# Mutations in a minibinder against a HicB family antitoxin

The target was a type II toxin-antitoxin system HicB family antitoxin from Oscillospiraceae, or possibly one domain of it.

Target: MKAVYPVVFTKLSDGYMAYIPDLDSNTQGDSLAEAIEMARDVIGMMGIDKEDDGLEIPKPSEASSIQYKENEFVSMVDIDFLEYRKASDNRSVKKTLTIPSWLNARAEKEHINFSSVLQMALKQQLHVE

Starting binder: MRRVRLTFFFETGGKTREMRSLARAPDADEEKLRRRVERMVREVLRQLRRRADRVRVRIEERQ

Predicted complex (target, then binder):
């Protein structure tokens, strides 16, 4: 669940580029702090995508094996894939529902947002925000 | 947060490779998202120009 990936950071004139060799992925930030946050986010996203596709998440390389240039440096970025997946559970899912046709017609005529109404009703029944 | 994934397809020595990138910005800030996507494309293409013969970019907004 927890892992630490080496990340190659490149200083830019207006921020940082971050490259994750084990995932052949990159991202960026306006500051080093943001670039580190973005690196953790892209590692989490790529790892979850791999798992959802039935693939293994690539294991981290040793930091000492990562080659980098003079204007770059390597730092380790931690990730907890379980916690990342829990945090991303707020993402929308598609549900197919059946409602009476008269109700659907009335709701569409009134331009009702079905998703919003469903979410509000569910949150109320579950006693959540 | 809006998230945009870019996939760069490039050829090196006759082999096709992929590199994936992530950009994000607050939901209400379309200009920031556009600027970050443009910067990503610029910087990745600059890094690839010495390694690759052809580059294609696919841009997808993530939910």

All structures, and all verdicts on whether binding grew, fell or held steady, were computed rather than measured.

## S21G + M40L

Binder S21, on the second strand, lay against target N26, while M40, on the helix, touched target M17, N26, T27 and Q28. The variant was predicted to strengthen binding and became the running best. L40 kept all those contacts but Q28, and G21 only grazed N26. The smaller residues may have eased the fit, though neither was tested alone.

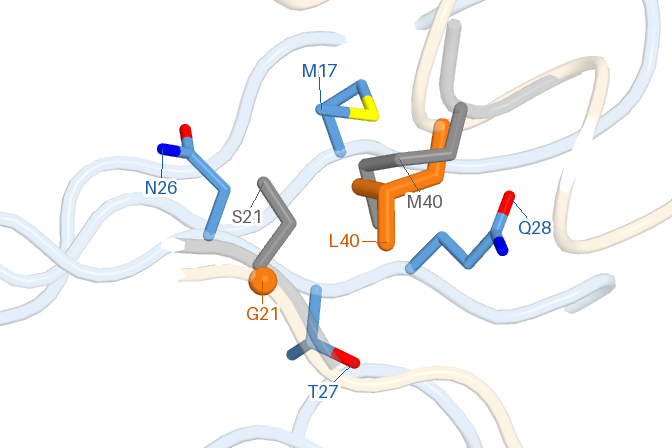
M40L and S21G beside target M17, N26, T27 and Q28, with old side chains gray, new ones orange and target residues blue. Each close-up shows one of several predicted models, with close polar atoms joined by dashes; the text counts only contacts that most of the models share.

## A23I + R39E

Binder A23, on the second strand, brushed target Q28 and M38; helical R39 formed salt bridges with target D14 and D30. These mutations were predicted to weaken binding greatly and were dropped. I23 rested against Q28, but E39 lost both bridges and put a negative charge near D14, the likelier cause.

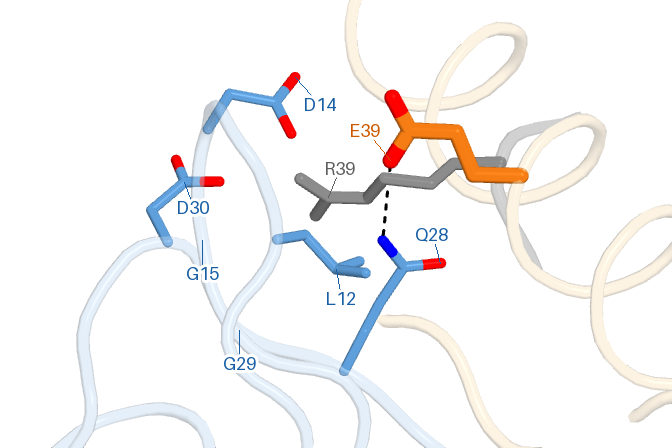
R39E with target D14, Q28 and D30.

## M19L + L22N

On the binder's second strand, M19 skimmed target Y19, D24 and N26, and L22 nestled among target M38, D41, V42 and M45. Predicted binding hardly changed, so the running best stood. N22 kept its backbone hydrogen bonds to target N26 and T27 but packed only against V42, while L19 settled onto Y19 and D24. Gains may have offset losses.

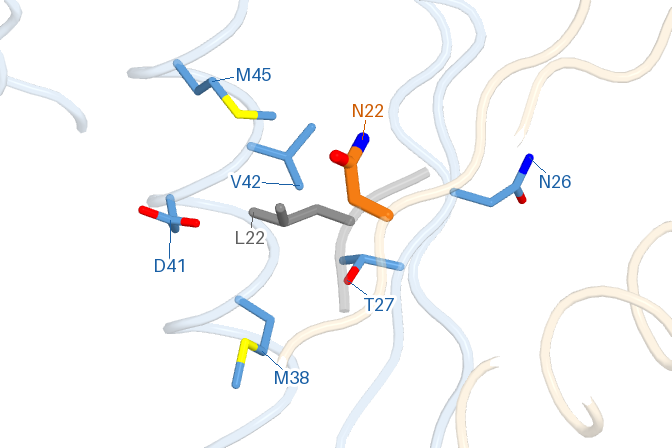
L22N with target N26, T27, M38, V42 and M45.

## M19Q + R20Y

Next to the loosely engaged M19, binder R20 paired its backbone with target D24 and N26 and touched target S25 and M46. Replacing both was predicted to strengthen binding greatly, and the pair was carried forward. Q19 gained a hydrogen bond to N26, while Y20 kept the arginine's partners. The new bond, or an aromatic ring better suited to methionine, could explain the gain.

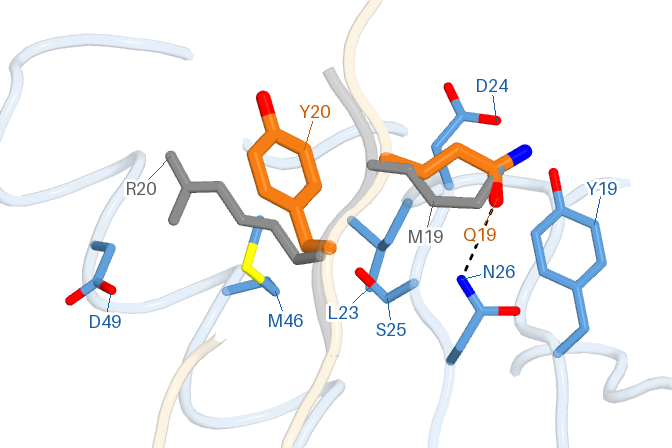
R20Y and M19Q with target D24, S25, N26 and M46.

## R2Q + R36I + E61L

Binder R2, on the first strand, sat near the like-charged target K94, with which third-strand E61 formed a salt bridge. Helical R36 bridged to target D30 and E34. The variant was predicted to weaken binding and was set aside. Q2 and L61 made no lasting contact, and I36 merely leaned on target Q28. Losing the salt bridges probably outweighed any relief from repulsion.

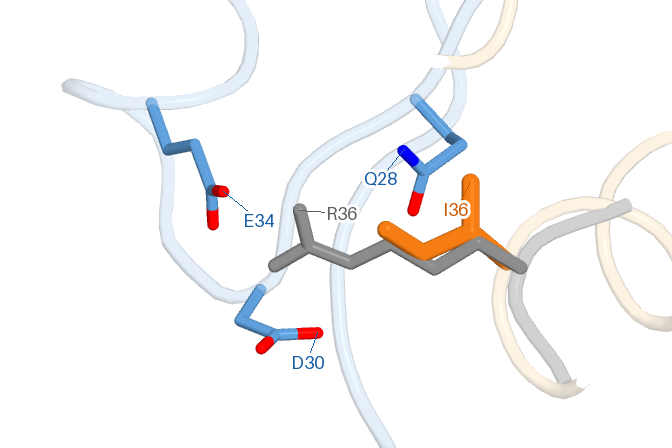
R36I with target Q28, D30 and E34.

## R5L + Q47R + A52P

Binder R5, on the first strand, touched target M45 and paired with target D49. Helical Q47 grazed target N26, and loop residue A52 had no stable partner. Together the mutations were predicted to strengthen binding, giving a new running best. L5 lay against target M45 and M46, R47 formed a salt bridge with target E72, and P52 stayed unengaged. The nonpolar packing and new charge pair may both have helped.

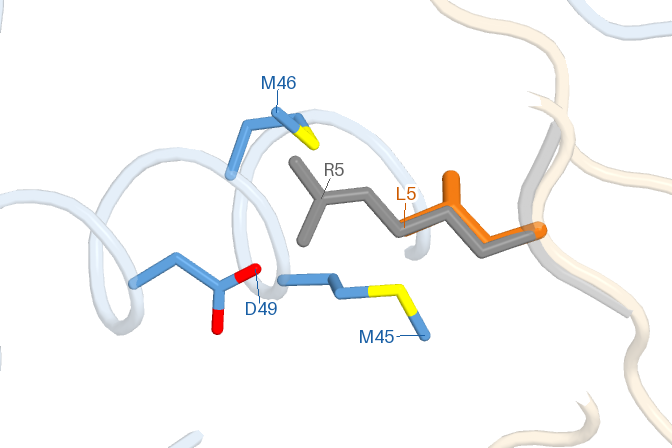
R5L with target M45, M46 and D49.

## R17A + Q63N

Binder R17, on the second strand, formed a salt bridge with target D24, and terminal Q63 made a backbone hydrogen bond to target R91. Binding was predicted to stay about level, and neither mutation was kept. N63 preserved its bond, whereas A17 lost the bridge, which apparently contributed little.

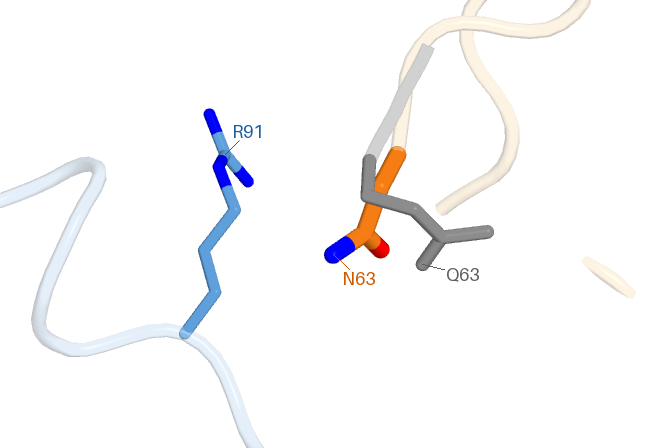
Q63N with target R91.

## T16P + E38A + Q63N

Unlike Q63, binder T16 on the second strand and E38 on the helix lacked steady target contacts. The variant roughly matched the running best in predicted binding and did not replace it. None of the new residues held the target, suggesting that the bond to target R91 was dispensable.

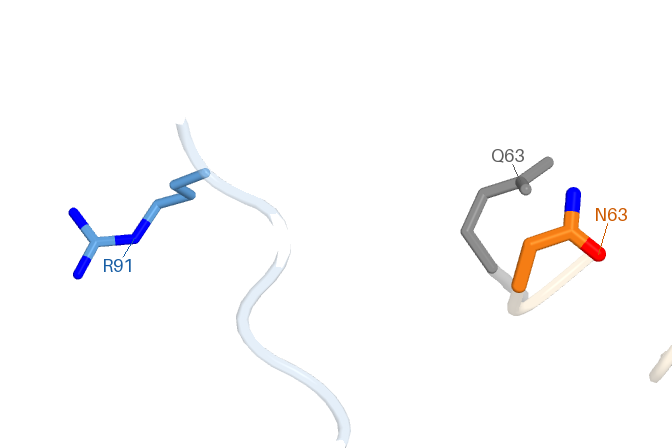
Q63N shown with R91 of the target.

## G21K + L40N

Binder G21 lay just within reach of target N26, and L40 rested on target M17, N26 and T27. This pair was predicted to weaken binding severely and was discarded. No reliable bound arrangement emerged, so contacts could not explain the result. Lysine may have crowded a tight space, or asparagine may have spoiled nonpolar packing.

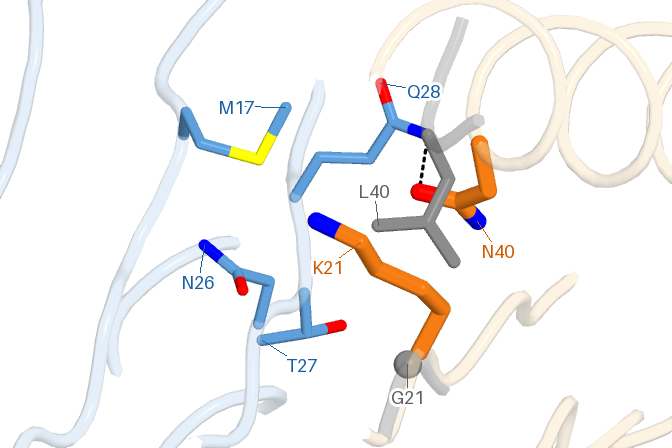
L40N and G21K with target M17, N26, T27 and Q28.

## T12E + K15R + R36Y

Binder strand residues T12 and K15 had no regular partners, while R36 bridged to target D30 and E34. Predicted binding was essentially unchanged, and the running best remained. E12 and R15 stayed unengaged, but Y36 lay along target Q28, G29, D30 and E34 and hydrogen-bonded to both acids, plausibly compensating for the bridges.

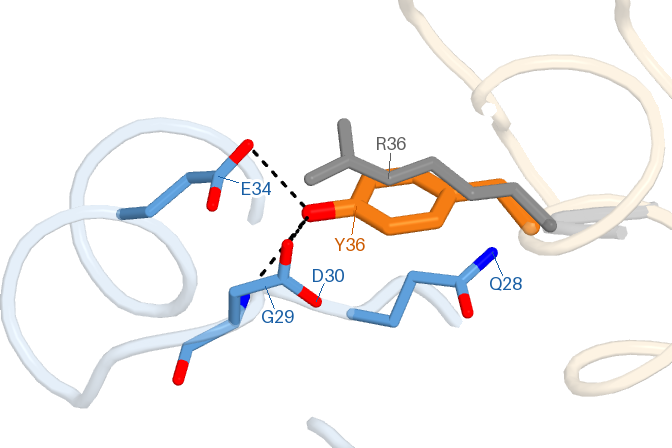
R36Y with target Q28, G29, D30 and E34.

## R3N + R36H

Binder R3, on the first strand, made a salt bridge with target D41 and a hydrogen bond to target Y84; R36 held target D30 and E34. Exchanging both arginines was predicted to weaken binding, so they stayed. N3 lost contact, while H36 touched target Q28 and hydrogen-bonded to D30. Since position 36 had tolerated neutral tyrosine, the loss of R3 or histidine's shorter reach may have been responsible.

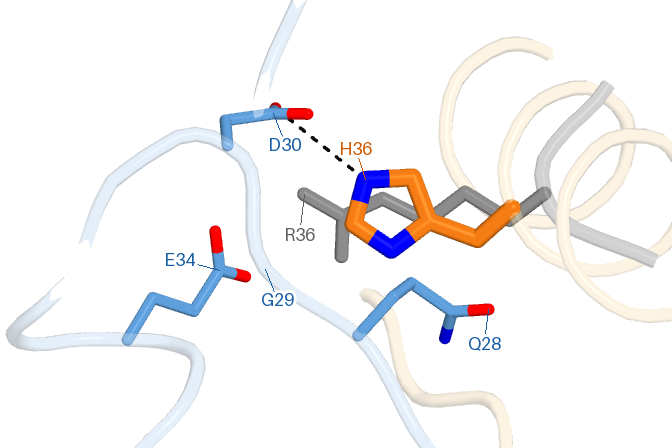
R36H with target Q28, D30 and E34.

## L5I + R39M + L40D

Binder L5 touched target M45 and M46, R39 paired with target D14 and D30, and L40 covered target M17, N26 and T27. The variant, predicted to weaken binding sharply, was rejected. I5 disengaged, M39 made only glancing contacts, and D40 shifted to target Q28. Removing a positive charge and adding a negative one near an acidic patch probably compounded the lost packing.

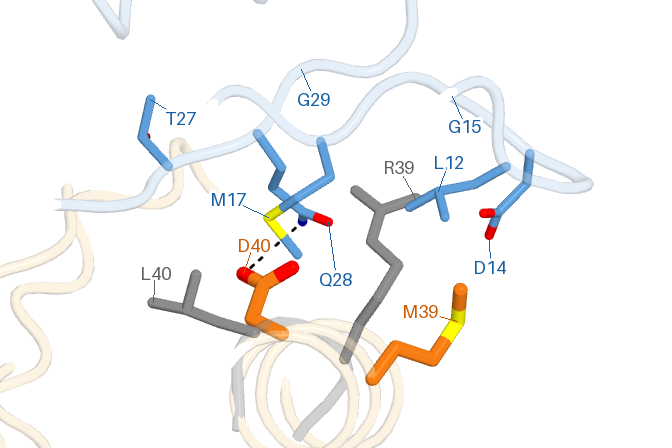
R39M and L40D with target L12, D14, M17, T27 and Q28.

## L6V + Q63N

Binder L6, on the first strand, had no steady target contact, and Q63 bonded to target R91. No appreciable change in binding was predicted, and the variant was not retained. V6 remained unengaged and N63 only brushed R91, consistent with minor roles for both.

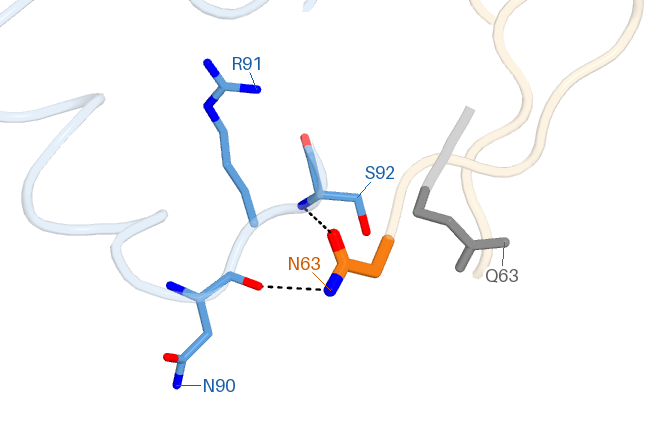
Q63N with target N90, R91 and S92.

## D53E + Q63N

Here Q63N accompanied a mutation of binder D53, a third-strand residue without a target partner. Predicted binding again held steady, as did the running best. E53 found no partner, N63 grazed target R91, and binder R17 lost its bridge to target D24, seemingly at little cost.

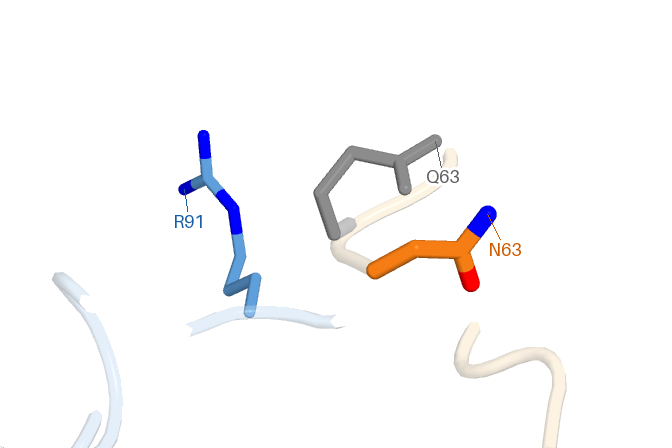
Binder mutation Q63N and target R91.

## K32L + R36Y

On the binder's helix, K32 scarcely reached target D30, while R36 bridged to it and to target E34. The mutations were predicted to leave binding much the same and were not adopted. L32 made no lasting contact. Y36 kept the backbone bond to target Q28 and both touched and hydrogen-bonded to D30, again apparently an adequate substitute.

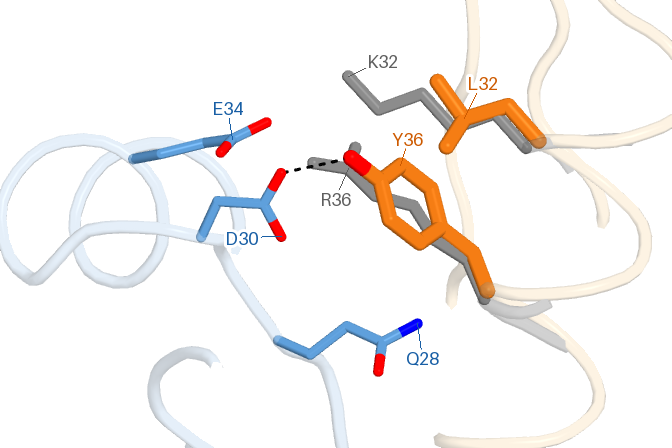
R36Y and K32L with target Q28, D30 and E34.

## L6V + R46K

Binder L6 lacked a target partner, and helical R46 only skimmed target T10. With predicted binding about equal, the running best was kept. Neither V6 nor K46 engaged the target, so these conservative mutations probably had little to disturb.

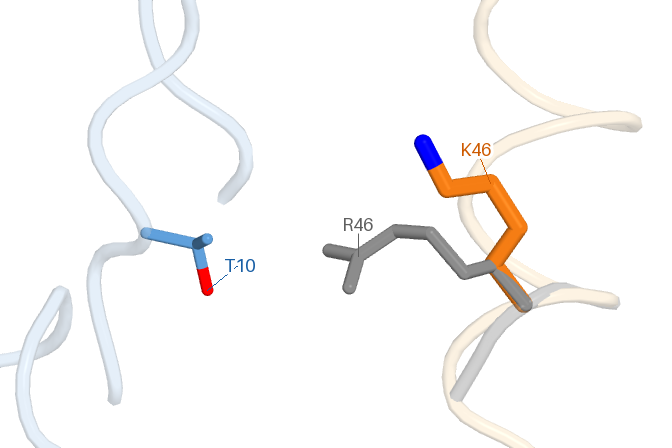
R46K with target T10.

## S21G + M40L + M19Q + R20Y + R5L + Q47R + A52P

The best design overall combined these mutations, which were predicted to strengthen binding greatly over the start, with a confidently modelled interface.

Final binder: MRRVLLTFFFETGGKTREQYGLARAPDADEEKLRRRVERLVREVLRRLRRRPDRVRVRIEERQ

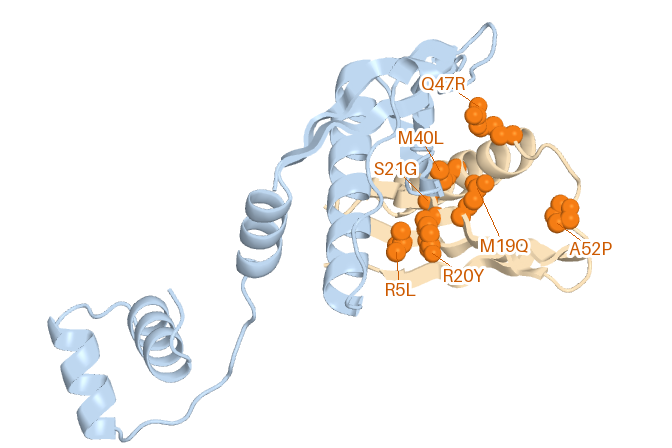
The final complex, with the target pale blue, the binder pale orange and side chains that differ from the start as orange spheres.

The predictions favored a binder strand whose positions 20 and 22 paired with the target backbone at D24 and N26, with glutamine at 19 and tyrosine at 20 succeeding together. Binder leucines at 5 and 22 met the target's methionine-rich surface, although asparagine at 22 was tolerated alongside M19L. Glycine at 21 with leucine at 40 suited the region around target N26.

The target's acids favored binder arginines at 3, 39 and 47, and arginine or tyrosine at 36. Binder positions 17 and 63 appeared forgiving. Although mutations were always tested in groups, the predictions argued against combining a bulky residue at 21 with a polar one at 40, placing acids at 39 or 40, and shortening the hydrogen-bond donors at 3 and 36.